Biochemist: Our target is a ribosomal protein L7Ae family protein from Candidatus Dojkabacteria, and the sequence may cover only one of its domains. It reads: MSETKTKENNKHVPMRTCIVMHKKLPKSELLRIVKTEDGKVSVDLKGKLKGRGANIIPEVAVFEQAIKKGMFERALKLGHKFSPAEVESLKEEFLDALEERKFRPKNKPVSIRVDKEDLEKIQS
The binder is a nanobody, numbered straight along its chain rather than by an antibody scheme. The starting sequence, our first reference, is: EVQLVESGGGLVQAGGSLGLSCSASGLIFSDNIFGWYRQAPGKQREFVARITSDGNTKYADTVKGRFTISRDNAKNTVYLQMNSLKPEDTAVYYCSSLDLYSESYWGQGTLVTVSS

The predicted pose of the binder on its target:
Amino acid sequence: MSETKTKENNKHVPMRTCIVMHKKLPKSELLRIVKTEDGKVSVDLKGKLKGRGANIIPEVAVFEQAIKKGMFERALKLGHKFSPAEVESLKEEFLDALEERKFRPKNKPVSIRVDKEDLEKIQS
Amino acid sequence: EVQLVESGGGLVQAGGSLGLSCSASGLIFSDNIFGWYRQAPGKQREFVARITSDGNTKYADTVKGRFTISRDNAKNTVYLQMNSLKPEDTAVYYCSSLDLYSESYWGQGTLVTVSS
Repeated sequence: MSETKTKENNKHVPMRTCIVMHKKLPKSELLRIVKTEDGKVSVDLKGKLKGRGANIIPEVAVFEQAIKKGMFERALKLGHKFSPAEVESLKEEFLDALEERKFRPKNKPVSIRVDKEDLEKIQS
Repeated sequence: EVQLVESGGGLVQAGGSLGLSCSASGLIFSDNIFGWYRQAPGKQREFVARITSDGNTKYADTVKGRFTISRDNAKNTVYLQMNSLKPEDTAVYYCSSLDLYSESYWGQGTLVTVSS
């Protein structure tokens, strides 16, 4: 009946919902996109950016669906559509973030496979 | 099975040029993003260049203007043309791919040695 030493006790993994797939996942499995105070939309790798955020499953197909259906504009309350230049800039940041995940020495990347049929069922 | 095979490495004098190739099989080439990375002895692997499925490129600051990544979808091959080589470019160079589900694949690497 003795309790285990409790340095690990009572920390629950923070959960967030992917705005594209509507799946609730640990925050660490998702990528946060933020509208910062200067109006720029950026990937928030370190959790330090201030602003309205949206989380996505970090897969290329999921990112492309979010762009195609204007999901970032809605979730971040942008008030305008992304220009082609803004899309390209955000895509570069997204790909940079995936590269960061590839080189994490402690973690094996977890691919959350999303198939096309599930993407097609997504409501805006 | 996905295979990425690098070739074209070797010994070259500083200021010289070298072209690397990466042959890919077991994947849908046109859907994939490809990159080149390098690892010098005693250092961490670092990004060199990438090319998206629609042809957009990105380069590390240390290689901009000297290196060019390209792809040939008909030959399932990715290239890295390296010009104005410096001793600091000495490394094992790896080809990498990233698919639509963000799964990554790596080649075995090809050694480039730049002598002064």
What does the site look like?

Structural biologist: It is mostly a helical surface. Nonpolar residues such as Val60 and Leu95 sit among acidic ones such as Glu92 and Glu99 and basic ones such as Lys91, and two loops, around Glu59 and Arg113, lie at its edge. Keep in mind that both the structures and the changes in binding are a computer model's predictions; nobody has observed them.

Biochemist: Round 1 changes two neighbours in CDR3, Asp99→Trp and Leu100→Val. Assume both were introduced. Is binding to the target predicted to drop?

Structural biologist: Yes, it's predicted to drop, so the reference stays. In the reference, Asp99 makes only marginal contact with the target's Val60, while the backbone of Leu100 hydrogen-bonds to the backbones of Val60 and Ala61. The model can't place the double mutant reliably, so the new contacts are unknown. Bulky Trp may fit poorly beside that backbone pairing, but the pair can't be untangled.

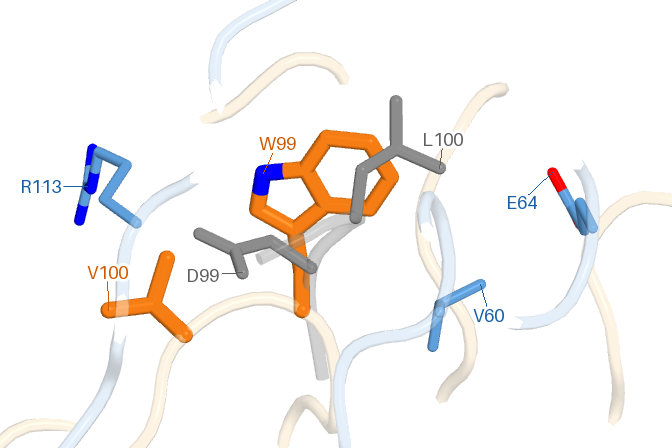
Close-up of Asp99→Trp and Leu100→Val laid onto the earlier design's pose, with the old side chains gray, the new ones orange and the target's Val60, Glu64 and Arg113 blue. The close-ups each come from a single predicted structure, whose polar contacts are dashed; the discussion ignores those that don't recur across predictions.

Biochemist: Round 2 is Glu103→Gly, also in CDR3. Say whether it raises binding.

Structural biologist: It doesn't; predicted binding goes down, and the reference is unchanged. Glu103 forms a salt bridge with the target's Arg113. Gly has no side chain to carry a charge, so losing that pairing is the likely cost, though the mutant's own pose is uncertain.

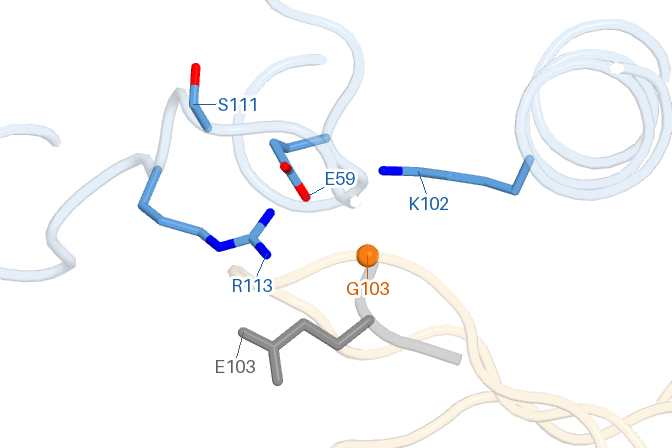
Close-up of Glu103→Gly with the target's Glu59, Lys102, Ser111 and Arg113.

Biochemist: Round 3 puts Trp at two CDR3 positions, Leu98→Trp and Glu103→Trp. Classify the effect on interface affinity: enhancing, neutral, or detrimental?

Structural biologist: Detrimental, by prediction, and the reference holds. Leu98 rests against the target's Val60, and Glu103 again pairs with Arg113. Trp at 103 is uncharged, so loss of the salt bridge probably contributes. What Trp does at 98 can't be isolated, and the model offers no trustworthy pose to inspect.

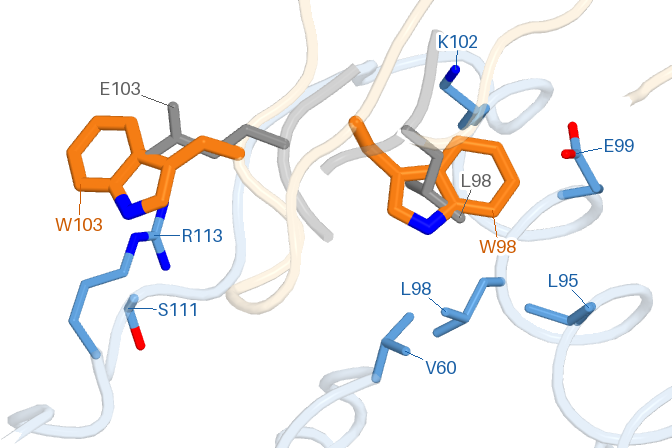
Close-up of Leu98→Trp and Glu103→Trp with target residues including Val60, Leu95, Lys102 and Arg113.

Biochemist: Round 4 pairs Ile33→Thr in CDR1 with Asn56→Thr in CDR2. Can this pair be regarded as beneficial for engagement of the target?

Structural biologist: No, it is detrimental, with a large predicted loss, and it is not carried forward. Ile33 packs against the target's Leu95, whereas Asn56 only grazes Glu88. Swapping a nonpolar side chain for a smaller, polar one beside Leu95 is the likelier problem, but the two mutations were never separated and the new pose is unreliable.

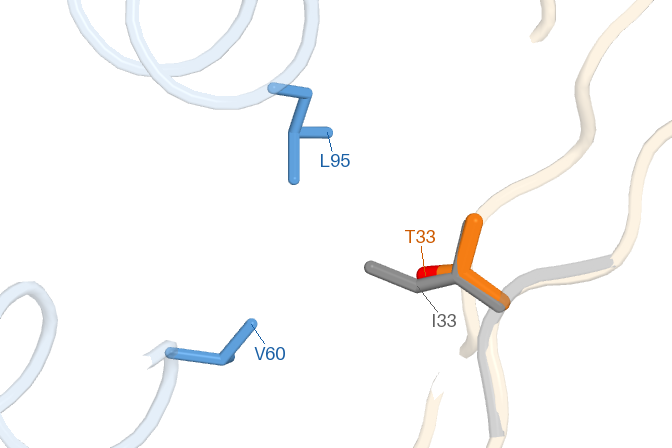
Close-up of Ile33→Thr laid onto the earlier design's pose, with the target's Val60 and Leu95.

Biochemist: Round 5 is Tyr101→Glu in CDR3. Is complex formation with the target favoured or disfavoured?

Structural biologist: Disfavoured, according to the model, so the reference remains. Tyr101 lies against the target's Arg113 and Val114. Glu gives up the aromatic ring, and its charge is a poor match for nonpolar Val114, which may outweigh any attraction to Arg113. The mutant's actual contacts can't be read with confidence.

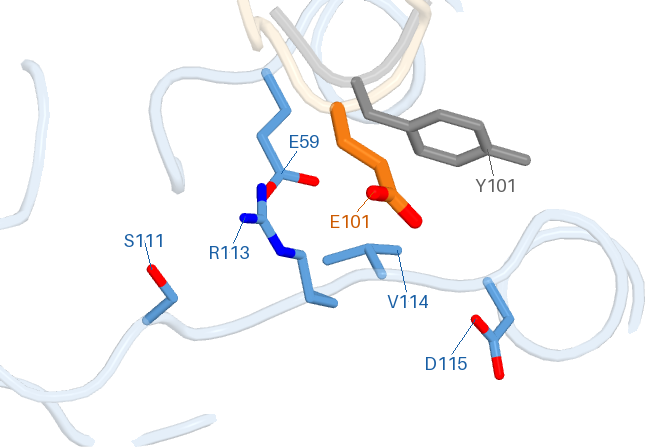
Close-up of Tyr101→Glu with target residues including Glu59, Arg113 and Val114.

Biochemist: Round 6 combines Thr52→Trp in CDR2 with Asp99→Asn in CDR3. Does the pair leave the binding affinity of the binder intact?

Structural biologist: No, affinity is predicted to increase, and this double mutant becomes the reference. Thr52 hardly reaches Leu95, but Trp52 covers the target's Phe63, Lys91 and Leu95. Residue 99 touches Val60 only marginally before and after. The whole pose shifts: Ser53 now hydrogen-bonds to Glu64, Asp54 forms a salt bridge with Lys91 and Asn56 hydrogen-bonds to Lys91, while Ile33 and Tyr37 lose contacts. The broad aromatic surface of Trp52 is a plausible driver, though the mutations came together.

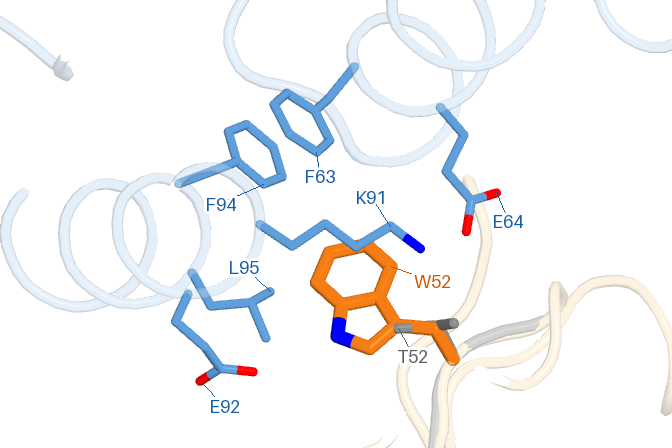
Close-up of Thr52→Trp, the old binder laid onto the new pose, with target residues including Phe63, Lys91 and Leu95.

Biochemist: Round 7, on that new reference, is Ser102→Gly in CDR3. Assume it were introduced. Is binding predicted to drop?

Structural biologist: Yes, and by a wide margin, so the reference stays. The Ser102 side chain hydrogen-bonds to the target's Glu59 and to the backbone of Val60. Gly has no hydroxyl, so both bonds are presumably lost, although the mutant's pose isn't dependable.

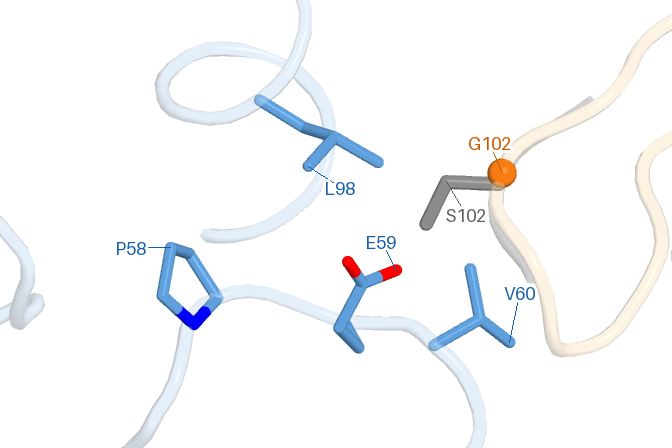
Close-up of Ser102→Gly laid onto the earlier design's pose, with the target's Pro58, Glu59, Val60 and Leu98.

Biochemist: Round 8 returns to CDR3 with Tyr101→Trp. Say whether it raises binding.

Structural biologist: It doesn't; predicted binding is flat, and the reference is kept. In the shifted pose, Tyr101 packs on the target's Lys116 and Leu119 and hydrogen-bonds to Glu120. Trp101 instead packs on Glu59 and Arg113 and bonds to the backbone of Val114. Elsewhere, Asp31 gains a salt bridge with Lys116, but Asn56 loses its bond to Lys91. Gains and losses seem to cancel, with an aromatic ring present either way.

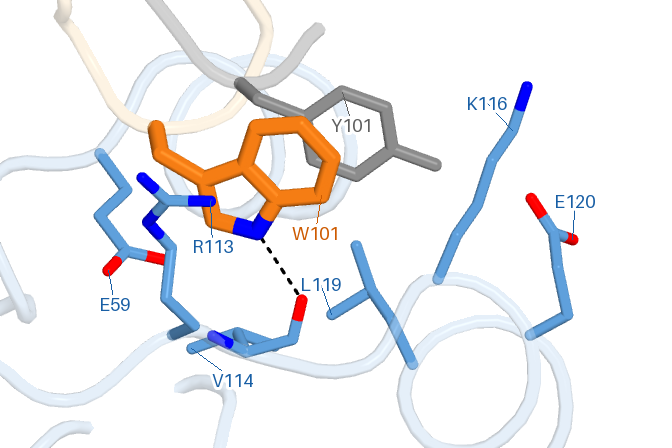
Close-up of Tyr101→Trp with target residues including Glu59, Arg113, Lys116 and Glu120.

Biochemist: Round 9 makes two CDR3 mutations, Ser102→Gly and Ser104→Asp. Classify the effect on interface affinity: enhancing, neutral, or detrimental?

Structural biologist: Detrimental, with another large predicted fall, so the reference stands. Ser102→Gly alone already gives a fall of that kind, consistent with the missing hydroxyl. Ser104 only brushes Lys102. Asp could in principle attract that lysine, but no reliable pose shows it doing so.

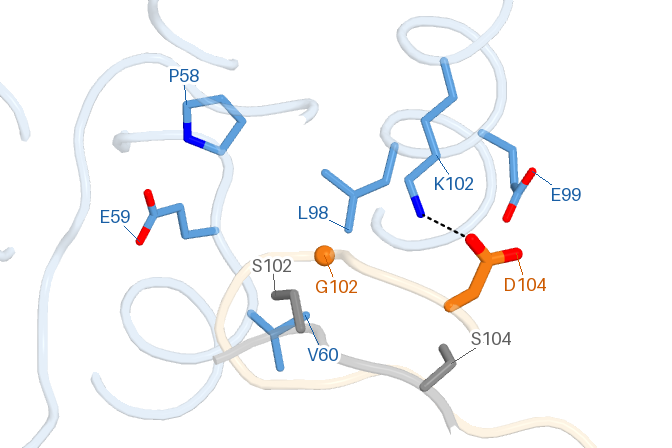
Close-up of Ser102→Gly and Ser104→Asp with target residues including Glu59, Val60 and Lys102.

Biochemist: Round 10 changes CDR2 twice, Asp54→Ser and Asn56→Phe. Can this be regarded as beneficial for engagement of the target?

Structural biologist: No, it is detrimental, and the predicted loss is large; the reference doesn't move. Asp54's salt bridge with Lys91 becomes a hydrogen bond from Ser54, and Asn56's hydrogen bond to Lys91 gives way to Phe56 packing on Glu88. Ser carries no charge to answer the lysine, which probably hurts, but Phe's share is unknown.

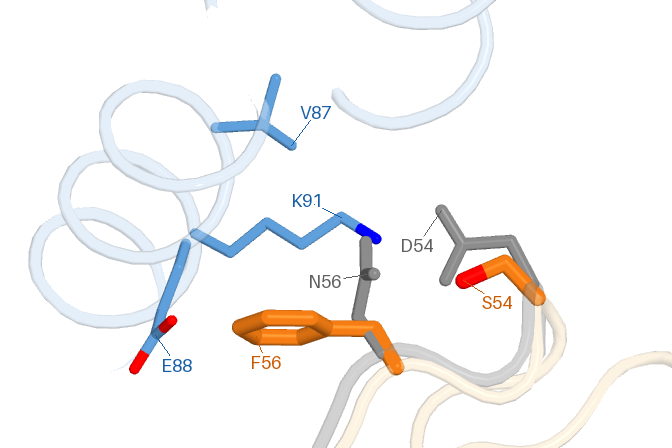
Close-up of Asp54→Ser and Asn56→Phe with the target's Val87, Glu88 and Lys91.

Biochemist: Round 11 stays in CDR2 with a single mutation, Asn56→Val. Is complex formation favoured or disfavoured?

Structural biologist: Favoured, the model predicts, and Val56 joins the reference. Asn56's hydrogen bond to the target's Lys91 is replaced by packing on Glu88 and Lys91. Compact, nonpolar Val may gain by resting against the carbon chains of those two residues, and Asp54 is still there to pair with Lys91.

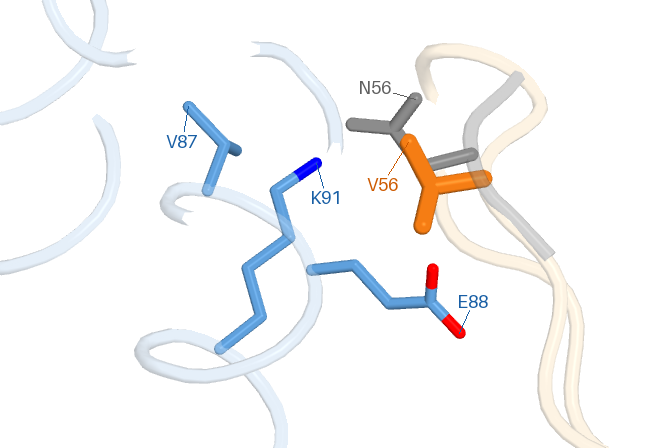
Close-up of Asn56→Val with the target's Val87, Glu88 and Lys91.

Biochemist: Round 12 joins Ile33→Val in CDR1 to Asp54→Phe in CDR2. Does the pair leave binding affinity intact?

Structural biologist: No, affinity is predicted to drop heavily, and the reference is retained. Ile33 now makes only slight contact with Val60 and Glu64, and Val is a modest change. Asp54 holds the salt bridge with Lys91, which uncharged Phe can't form, so position 54 is the likelier culprit. The pair leaves that unproven, and the new pose is unclear.

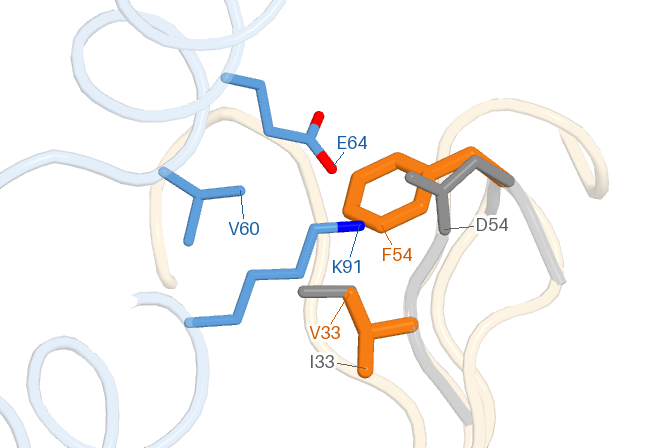
Close-up of Ile33→Val and Asp54→Phe laid onto the earlier design's pose, with the target's Val60, Glu64 and Lys91.

Biochemist: Round 13 is Arg50→Met, in CDR2. Assume it were introduced. Is binding predicted to drop?

Structural biologist: Yes, sharply, so Arg50 remains in the reference. Arg50 pairs with the target's Glu92 and packs on Leu95; Met50 keeps only the Leu95 contact. Ile33 and Tyr37 gain contacts, but Glu103 loses a salt bridge with Lys116 and Tyr101 its bond to Glu120. Losing the hold on Glu92 probably matters.

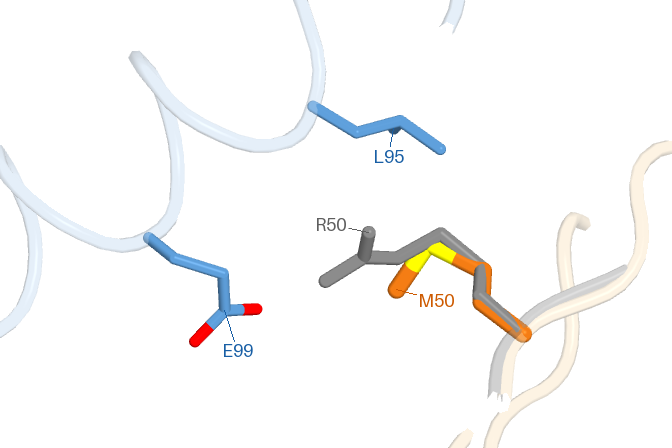
Close-up of Arg50→Met, the old binder laid onto the new pose, with the target's Leu95 and Glu99.

Biochemist: Round 14 is Asp54→Gly, on its own. Say whether it raises binding.

Structural biologist: It doesn't; it lowers predicted binding a great deal, and the reference is unchanged. Gly54 has no lasting contact where Asp54 had its salt bridge with Lys91, and Ser53 also loses its bond to Glu64. Ile33 and Tyr37 pick up contacts without making up the difference. The missing negative charge is the simplest explanation.

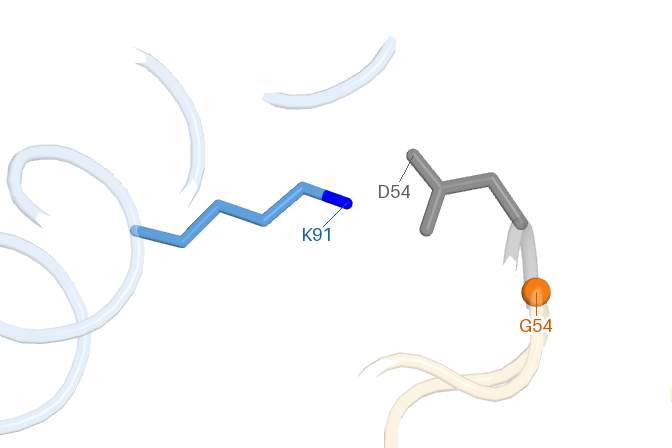
Close-up of Asp54→Gly with the target's Lys91.

Biochemist: Round 15 goes back to position 50 with Arg50→Trp. Classify the effect: enhancing, neutral, or detrimental?

Structural biologist: Enhancing, by prediction, and Trp50 enters the reference. The salt bridge with Glu92 goes, yet Trp50 packs on both Glu92 and Leu95, where Met reached only Leu95. Its large aromatic surface may therefore repay the lost charge. Asp31 also pairs with Lys116, Ile33 packs on Val60 and Tyr37 hydrogen-bonds to Glu99, while Tyr101 leaves Lys116 and Leu119.

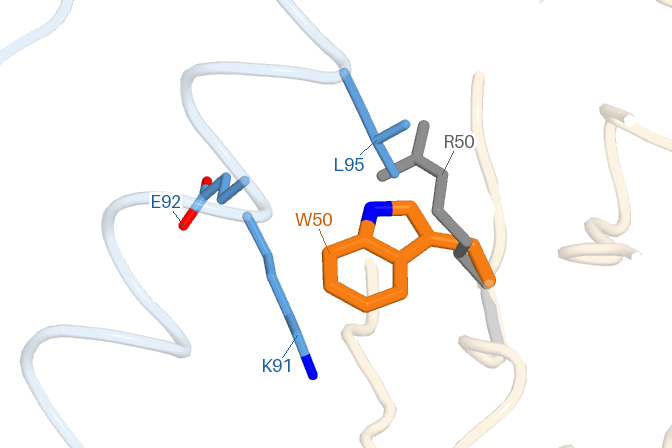
Close-up of Arg50→Trp, the old binder laid onto the new pose, with the target's Lys91, Glu92 and Leu95.

Biochemist: Round 16 is Asn99→Glu in CDR3. Can it be regarded as beneficial for engagement of the target?

Structural biologist: No, it is detrimental, with a large predicted loss, so it is dropped. Asn99 only skims Val60, and the mutant has no dependable pose. The contacts don't explain so big a fall.

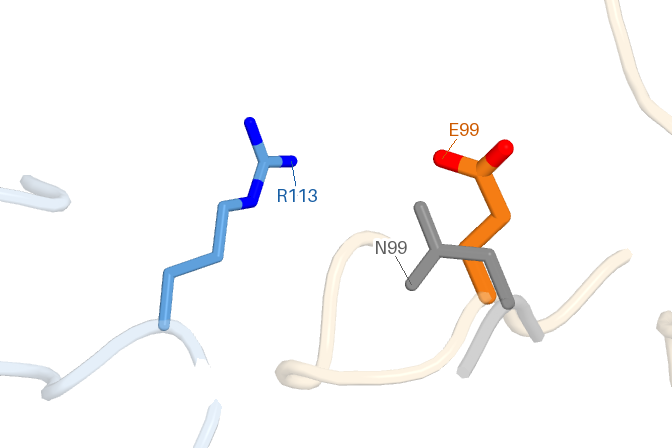
Close-up of Asn99→Glu laid onto the earlier design's pose, with the target's Arg113.

Biochemist: So where does the reference end up?

Structural biologist: The best design is the one from round 15, carrying Arg50→Trp, Thr52→Trp, Asn56→Val and Asp99→Asn. It is predicted to bind far better than the start. Its sequence is: EVQLVESGGGLVQAGGSLGLSCSASGLIFSDNIFGWYRQAPGKQREFVAWIWSDGVTKYADTVKGRFTISRDNAKNTVYLQMNSLKPEDTAVYYCSSLNLYSESYWGQGTLVTVSS

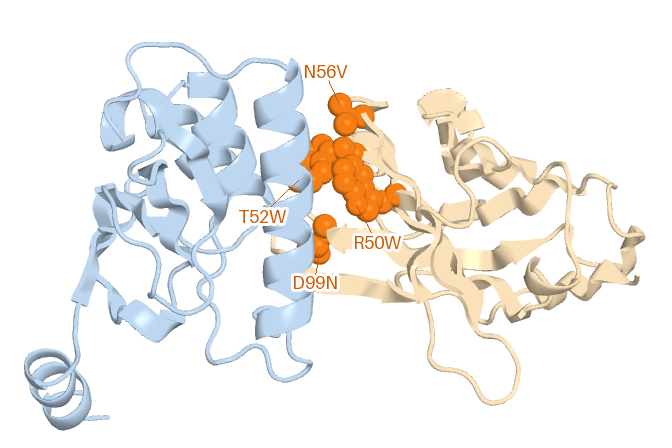
The whole final complex, target pale blue and binder pale orange, with the side chains that differ from the start as orange spheres.

Biochemist: What does this target want from a binder, then?

Structural biologist: The predictions favor a CDR2 that combines broad aromatic surface with one well-placed negative charge. Trp50 and Trp52 cover the ground around Leu95, with Trp52 also reaching Phe63 and Lys91, though Trp52's benefit was only seen alongside Asp99→Asn. Position 54 needs Asp facing Lys91: Gly alone fails, and Ser and Phe fail in pairs. Position 56 suits small, nonpolar Val; Thr and Phe appear only in losing pairs, so they aren't settled.

In CDR3, position 101 wants an aromatic, Tyr or Trp, rather than Glu. Position 102 wants the Ser hydroxyl near Pro58 and Val60. Position 103 favors an acid opposite Arg113, and Gly there is predicted to cost binding. Leu98 and Leu100 are best kept, as is Ile33 in CDR1, but their replacements were only tried in combination. At 99, avoid Glu, for reasons the contacts leave open. Above all, avoid stripping out a charge or hydroxyl that already has a partner unless the new side chain covers the same ground, as Trp50 appears to do.